# Reading a minibinder interface, mutation by mutation

The target is an MD-2-related lipid-recognition domain-containing protein from *Mythimna separata*, and the starting design is a 63-residue minibinder with two helices.

Target sequence: MFRSVLLVCAVLALGKGQITEVSQCSGNFGPRPILTVVEGCRTPPCELPQGQNVTISMVFQAPHIIQNMRTTVMAFLSFLPIPFDIGELSATCNYLVNTYCPVEQGELVVYTLPLPIEEFMPVGTQLPIEIRILDDNNVGVTCSRMSIRIVPPISKKLGA

Starting design: NPDEKAARRRQLRRQGTALIRELVPLTEQLAEMPPDDPGAVAIIKREGEIGEMLEEIMEQMRQ

Predicted starting complex, target first:
Amino acid sequence: MFRSVLLVCAVLALGKGQITEVSQCSGNFGPRPILTVVEGCRTPPCELPQGQNVTISMVFQAPHIIQNMRTTVMAFLSFLPIPFDIGELSATCNYLVNTYCPVEQGELVVYTLPLPIEEFMPVGTQLPIEIRILDDNNVGVTCSRMSIRIVPPISKKLGA
Amino acid sequence: NPDEKAARRRQLRRQGTALIRELVPLTEQLAEMPPDDPGAVAIIKREGEIGEMLEEIMEQMRQ
């Protein structure tokens, strides 16, 4: 039971004391979140270790009552948007920390995305991404844009 | 009773929003501190307490 409390604290409060400097998304996908925290990232490009998970947290205000939400992660090669397939992670309502769907207008919502960085993504890849949250009418709820760079996996000391 | 359950959920949601409203400036303060600032200990402790209260709110909303 107490591990759930520590996870909540680690995800939001202990994003290693960093808030990520994100940009407004291109297009009409809603305002930037109040806070965006990409684990270990203050100033993009955010280094995402190949084959490991990166926790991305957002705090946003619900602009209206929202029955359901979905998350899309879009990468941009020049101007070409390419969606990442994040599978079940796209079901935003399953990743809320402080509330559940439907969310009420004006409610402050803490959202956590445990994003796996696939091993097939080449080290050295650098490009902008957008993390878009849309409601079930495809209206933008909130959106963060940041540059990422795929880096080698973070080494663990053996026996630690 | 659906009306009582809905009212209880609204109260719990307001409590959760108030806790997040407190959490945001704490996170912002922590982000501005130099590495190893001793003032961070109190902030991390309070953020931990907020996390515990949020978990309790979520548990109550499941009832």
């Amino acid at each position: 039971m107490f591990r759930s409390v520590l996870l909540v604290c680690a995800v939001l409060a202990l994003g290693k004391g960093q808030i990520t400097e994100v940009s407004q998304c291109s297009g009409n996908f809603g305002p930037r979140p109040i806070l965006t925290v990409v684990e270990g990232c203050r100033t993009p490009p955010c280094e995402l270790p190949q084959g490991q998970n990166v926790t991305i947290s957002m705090v946003f205000q619900a602009p209206h009552i929202i029955q359901n939400m979905r998350t899309t992660v879009m990468a941009f090669l020049s101007f070409l948007p390419i969606p990442f397939d994040i599978g079940e992670l796209s079901a935003t309502c399953n990743y809320l920390v402080n509330t559940y769907c439907p969310v009420e207008q004006g409610e402050l919502v803490v959202y956590t995305l445990p994003l796996p960085i696939e091993e097939f993504m080449p080290v050295g890849t650098q490009l902008p991404i957008e993390i878009r949250i849309l409601d079930d009418n495809n209206v933008g709820v909130t959106c963060s844009r940041m540059s990422i760079r795929i880096v080698p996996p973070i080494s663990k000391k053996l026996g630690a | 009773n659906p009306d009582e359950k809905a009212a209880r959920r609204r109260q719990l949601r307001r409590q959760g929003t108030a806790l997040i409203r407190e959490l945001v400036p704490l996170t912002e303060q922590l982000a501005e501190m130099p590495p190893d600032d001793p003032g961070a200990v109190a902030i991390i402790k309070r953020e931990g307490e907020i996390g515990e209260m949020l978990e309790e709110i979520m548990e109550q909303m499941r009832q």

The binder's first helix supplies most of the contacts. Its R13 forms salt bridges with the target's E104 and E107, its T17 hydrogen-bonds to the backbone of target L108, and its I20, V24 and T27 lie along a largely hydrophobic stretch that includes target V110, I34, L35 and I19. The second helix brings M58 and M61 against the target's N98–Y100 loop.

All structures and effects on binding here come from prediction, not measurement. Each mutant is compared with the parent, meaning the best design so far.

## R13K/E55D

What happens when two binder side chains shorten but keep their charges? The mutant is predicted to bind better and becomes the parent. K13 gives up arginine's contacts with target E104 but keeps the E107 salt bridge and the hydrogen bonds to T99 and the backbone of Y100 and P102. D55 touches target S4, as E55 did. The contacts don't explain the gain, and neither mutation can be credited alone.

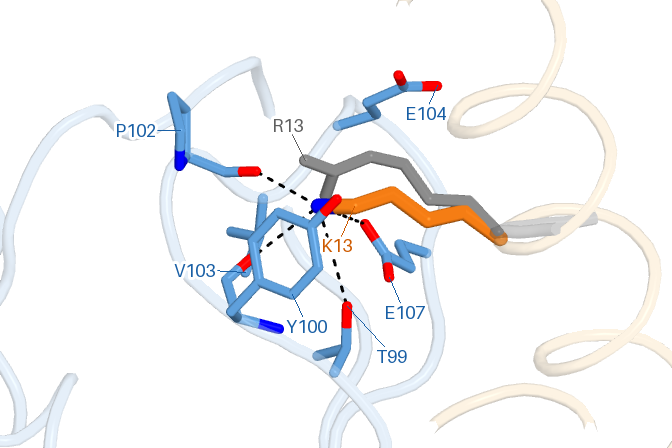
R13K beside target T99, Y100, P102, E104 and E107, with the old side chain gray, the new one orange and target residues blue. The close-ups each come from a single predicted structure, whose polar contacts are dashed; some don't hold up in repeat predictions, and the text doesn't count them.

## A31L/G51P

How does the binder take a leucine in its first helix and a proline in its second? It is predicted to bind worse. L31 meets target I19, as alanine did, and P51 reaches target C9, but binder T27 loses target L35. Proline may strain the helix, or leucine may be too bulky.

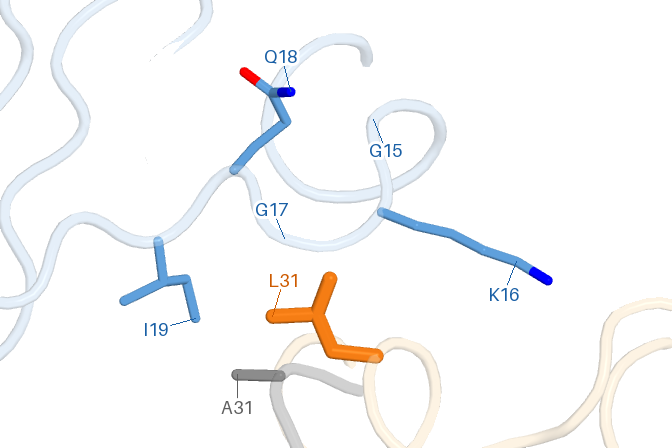
A31L near target G17, Q18 and I19.

## G39E

Does a glutamate early in the binder's second helix matter? Predicted binding is about the same, so the parent stays. Neither residue makes a steady target contact, which probably explains the indifference.

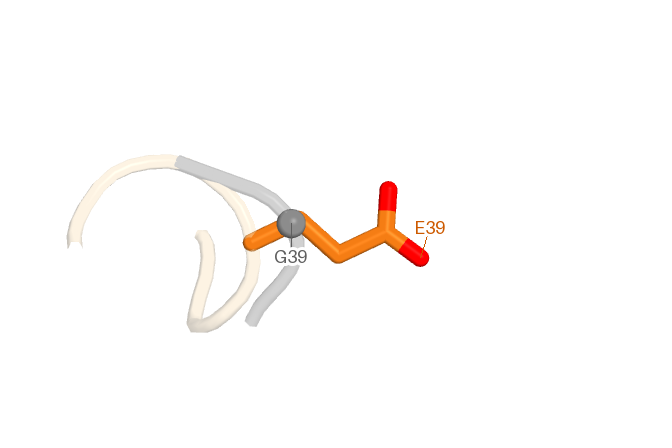
G39E, with no target residue close enough to draw.

## K13M

Can methionine stand in for the binder's K13? The mutant is predicted to bind far worse, and no reliable placement on the target emerges. Methionine is similarly long and flexible, but it cannot form the salt bridge with target E107 or donate hydrogen bonds to the neighboring loop. The charged tip seems to be what counts.

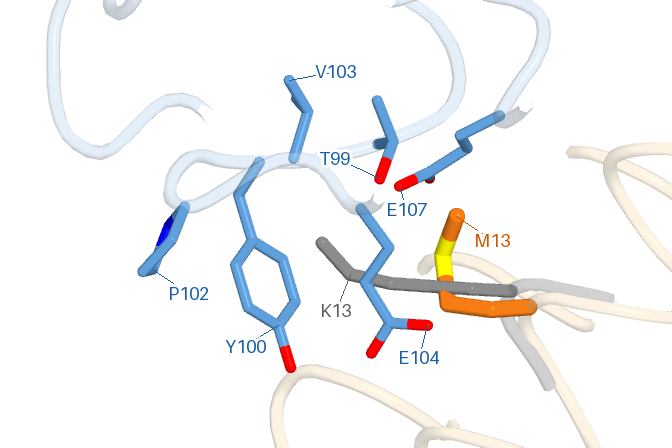
K13M laid onto the parent's pose, near target T99, Y100, P102 and E107.

## E28F/A31L

What about two larger hydrophobic residues late in the binder's first helix? This pair is predicted to bind worse. F28 settles against target I19 and L35, which glutamate only grazed, and L31 touches G17 as well as I19, so the contacts offer no clear reason. A31L has now appeared in two setbacks, though never alone.

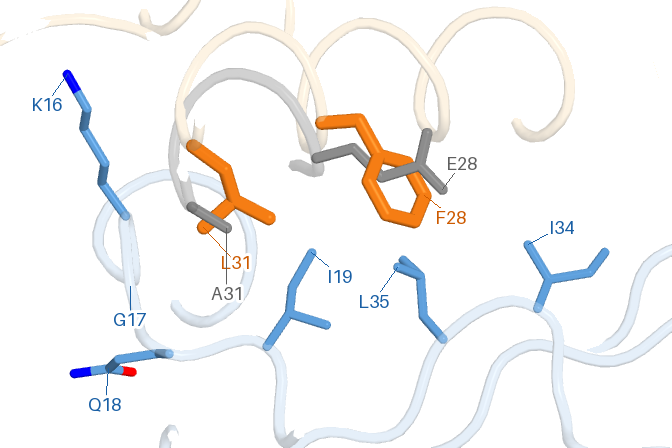
E28F/A31L beside target G17, I19, I34 and L35.

## I44L

Does swapping isoleucine for its isomer in the binder's second helix register? Predicted binding hardly moves, and the parent is kept. I44 has no steady target partner and L44 only brushes target A13, so little appears to be at stake.

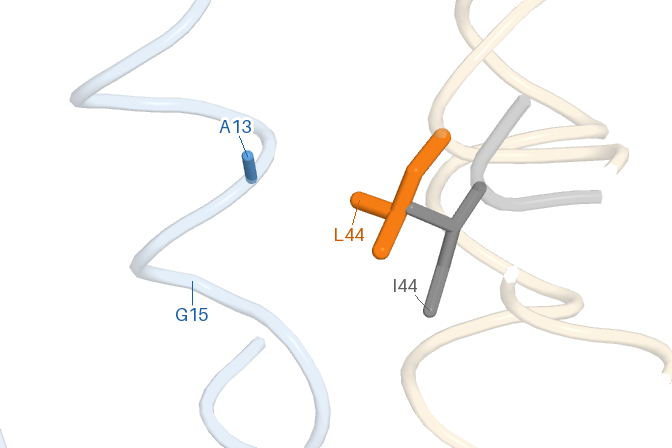
I44L near target A13 and G15.

## M58I/R62E

What follows from a branched side chain and a charge reversal near the binder's C-terminus? The mutant is predicted to bind about as well as the parent and is set aside. I58 keeps target N98 while trading T99 for Y100. E62 removes a positive charge close to target R3 and hydrogen-bonds to Y100. These changes look attractive, yet together bring no net gain.

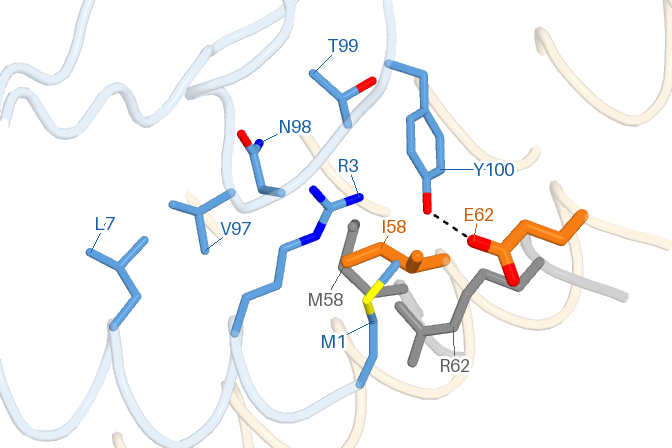
M58I/R62E near target R3, N98, T99 and Y100.

## I20A/A31F

Suppose one residue in the binder's first helix shrinks while another grows: how does it fare? It is predicted to bind worse. A20 still touches target L108 but no longer V110, while F31 adds target R42 to its I19 contact. Binder T17 also loses its hold on L108, and binder V24 loses target I34. Despite new contacts elsewhere, the middle of the helix seems less well seated, though either mutation could be responsible.

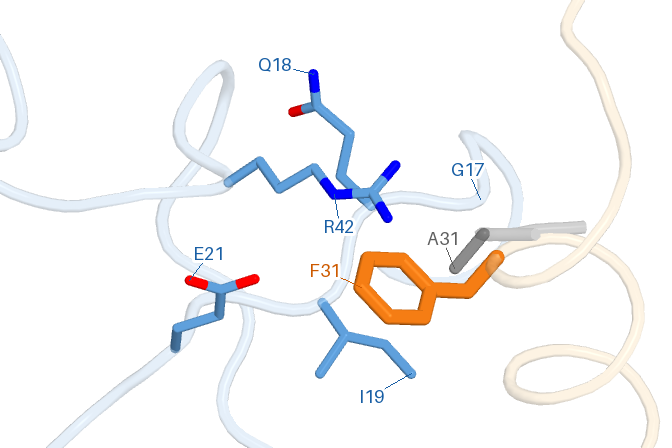
A31F near target G17, I19 and R42.

## V24F/D55H

How do ring-shaped side chains do at binder positions 24 and 55? The prediction is for far worse binding. F24 keeps target I34 but exchanges L35 for L108, and H55 leaves target S4 to skim M1. Binder I20 loses target V110, and binder T27 loses I19 and L35. Phenylalanine may be prying its neighbors off the surface, but histidine's share is unknown.

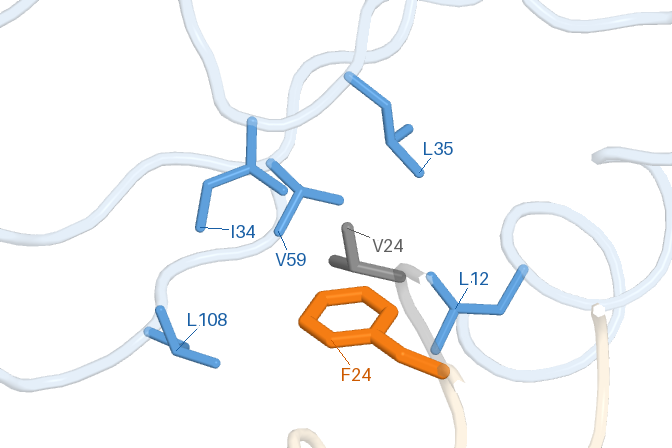
V24F among target I34, L35, V59 and L108.

## K13D

What if the charge at binder position 13 is reversed? This mutant is predicted to bind far worse, and it docks differently. D13 lies against target V8 and hydrogen-bonds to the backbone of C9, with lysine's old contacts gone. Aspartate would likely be repelled by target E104 and E107. Together with K13M, this suggests that the site needs a positive hydrogen-bond donor.

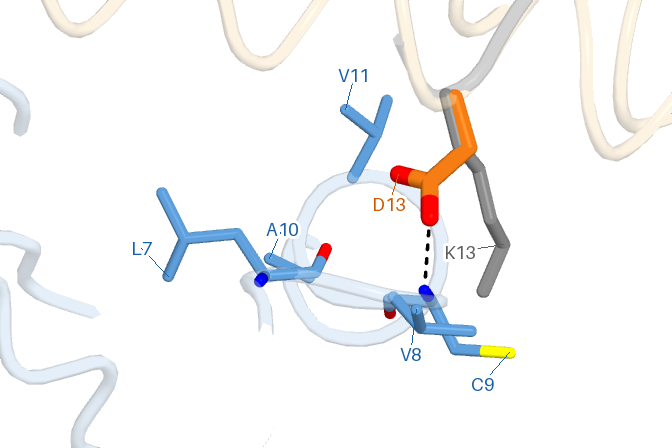
K13D near target V8 and C9, with the parent laid onto the new pose.

## E28R

And if the charge is reversed at binder position 28? Predicted binding is essentially unchanged, so the mutation is not kept. R28 rests on target I19 and L35 more fully than glutamate did and hydrogen-bonds to the backbone of I34. The position apparently accepts either charge, and added contacts need not mean improvement.

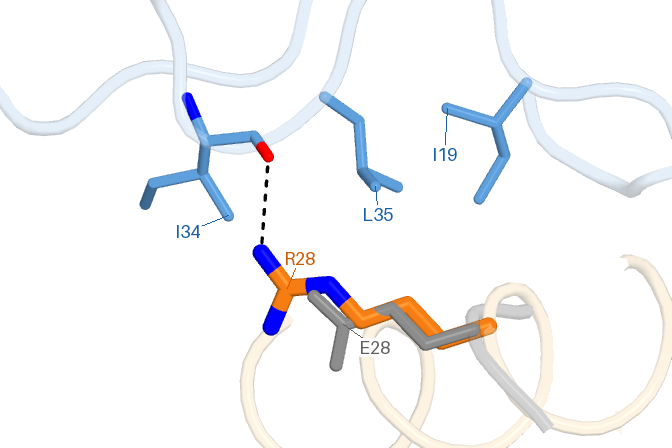
E28R beside target I19, I34 and L35.

## E47R

What does the same swap do in the binder's second helix? The mutant is predicted to bind better and becomes the new parent. E47 had no steady partner, whereas R47 hydrogen-bonds to the backbone of target G15. Arginine is long and can donate to a backbone carbonyl, which glutamate normally cannot. Binder A31 also gains target G17, and binder D55 gains target L7, so the new bond may help seat this side of the binder.

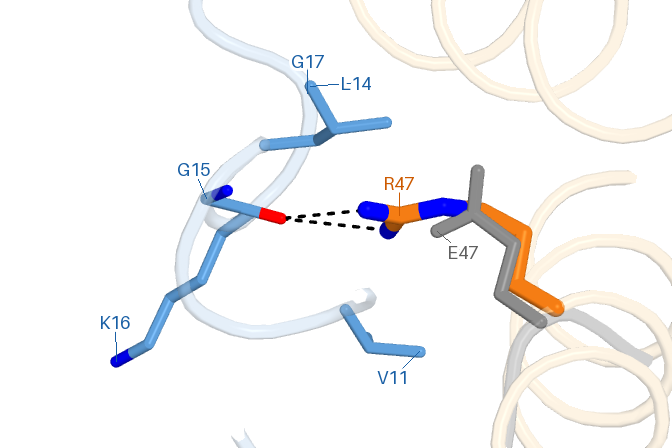
E47R near target L14, G15 and K16.

## T17N

Can another small polar residue replace the binder's T17? Asparagine is predicted to bind worse. It preserves the packing and backbone hydrogen bond with target L108 but loses the contact with E107. The hydrogen bond alone seems insufficient, and threonine's compact, branched shape may fit this strand more closely.

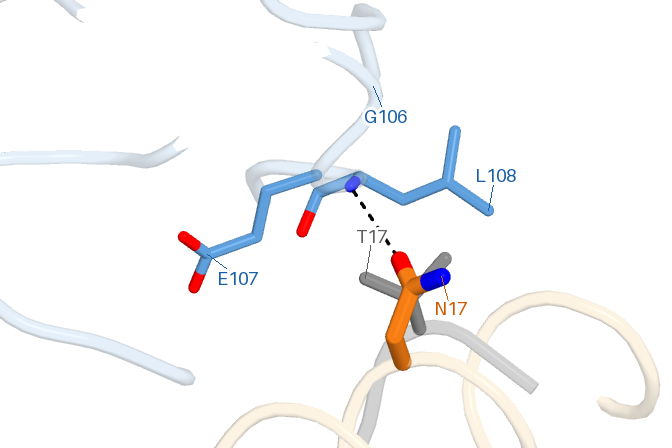
T17N beside target G106, E107 and L108.

## T17K

How does lysine do there, with the acidic target E107 nearby? It is predicted to bind far worse. K17 still touches target L108, but its hydrogen bond goes to the backbone of G106, and it neither packs against E107 nor forms a salt bridge with it. Losing both of threonine's holds, on E107 and the L108 backbone, may explain why it fares worse than asparagine.

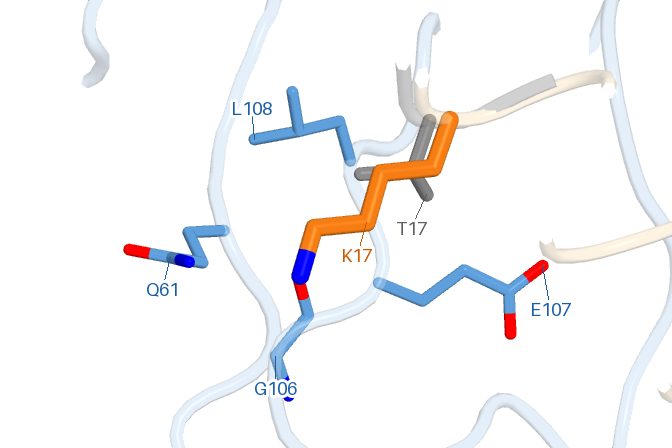
T17K near target Q61, G106, E107 and L108.

## M33L

Does leucine in the loop between the binder's helices make a difference? Predicted binding stays about level, and the parent stands. Neither side chain steadily touches the target. Binder A31 and D55 lose their contacts with target G17 and L7, which suggests that those two are not decisive.

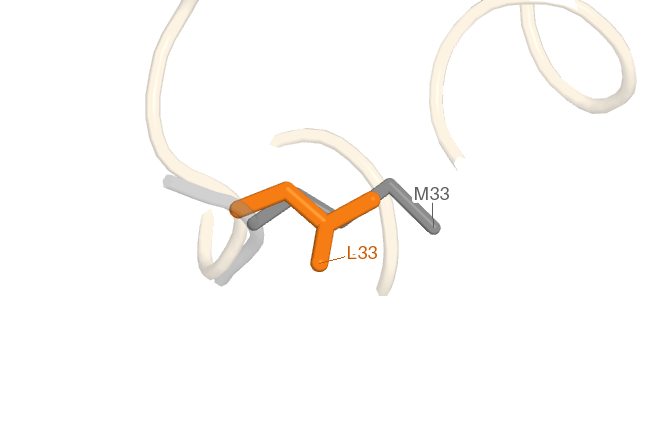
M33L, with no target residue within drawing range.

## L54I/M61E

What comes of an isoleucine and a glutamate along the binder's second helix? Together they are predicted to bind worse. L54 only just reached target A10, while I54 lies against N98. E61 still meets target Y100, but a carboxylate is probably a poorer partner for an aromatic ring than methionine. Isoleucine's lower helix propensity could also contribute.

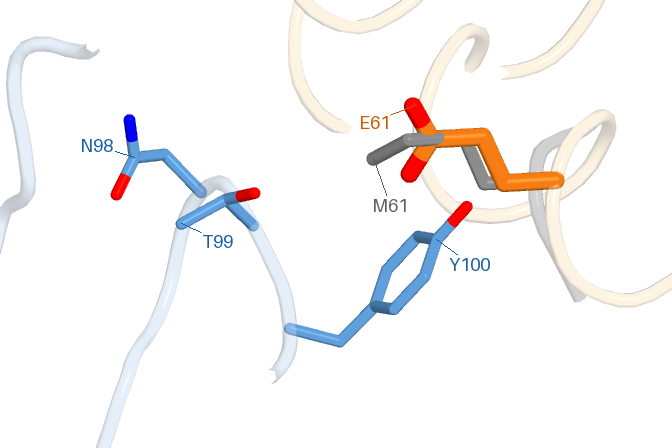
M61E beside target N98, T99 and Y100.

## E28P/M61Y

How about proline at binder position 28 with tyrosine at 61? The mutant is predicted to bind far worse. P28 keeps target I19 but loses L35, Y61 retains target Y100, and binder R10 parts from target E104. Proline lacks the backbone NH that a helix relies on and may distort the main binding helix, although tyrosine cannot be cleared.

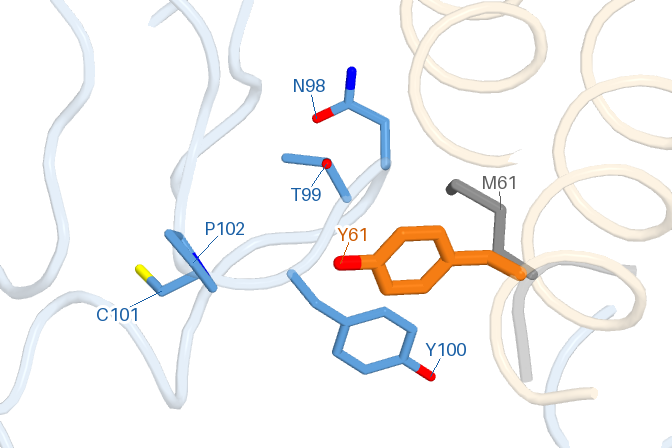
M61Y near target N98, Y100 and P102.

## R10D/I20F

What do an aspartate and a phenylalanine do in the binder's first helix? They are predicted to bind far worse, with no trustworthy docking arrangement. In the parent, R10 lies against target E104, and I20 fits against target N98, L108 and V110. D10 could repel E104 and F20 could overfill its space, but the two effects cannot be separated.

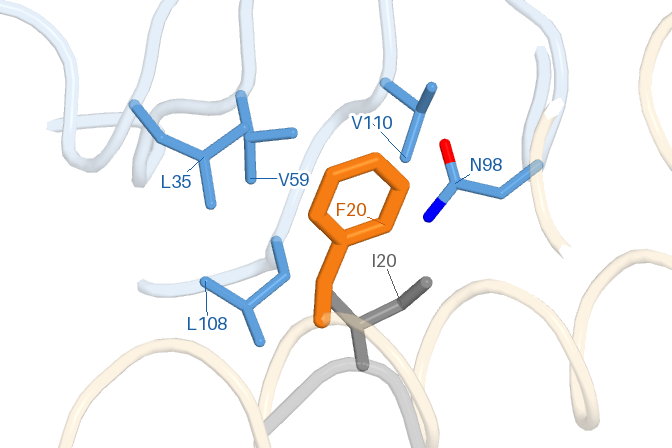
I20F among target L35, V59, N98, L108 and V110.

## What this target asks of a binder

The best design carries R13K, E47R and E55D. It is predicted to bind far better than the start, with a confidently modelled interface.

Final design: NPDEKAARRRQLKRQGTALIRELVPLTEQLAEMPPDDPGAVAIIKRRGEIGEMLDEIMEQMRQ

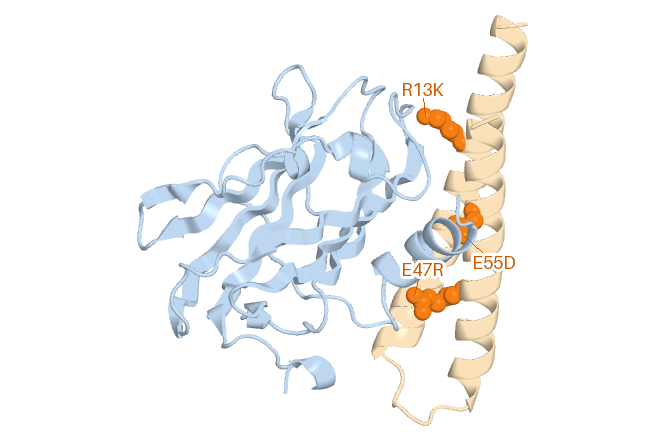
The whole final complex, with the target pale blue, the binder pale orange and the side chains that differ from the start as orange spheres.

The predictions favor a positive hydrogen-bond donor at binder position 13, facing target E107 and the backbone of Y100 and P102. They favor threonine at 17, fitted against target E107 and L108, and arginine at 47, reaching the backbone of target G15.

Along the hydrophobic stretch, they favor keeping the binder's modest I20, V24 and A31, with M61 against target Y100 at the far end, though that evidence comes from paired mutations. Binder positions 33, 39 and 44 tolerate the changes tried, and 28 accepts either charge.

The clearest things to avoid are methionine or aspartate at binder position 13 and asparagine or lysine at 17. Less certainly, the predictions disfavor prolines within the helices, bulkier side chains at 20, 24 and 31, and an acidic residue at 10, next to the target's E104.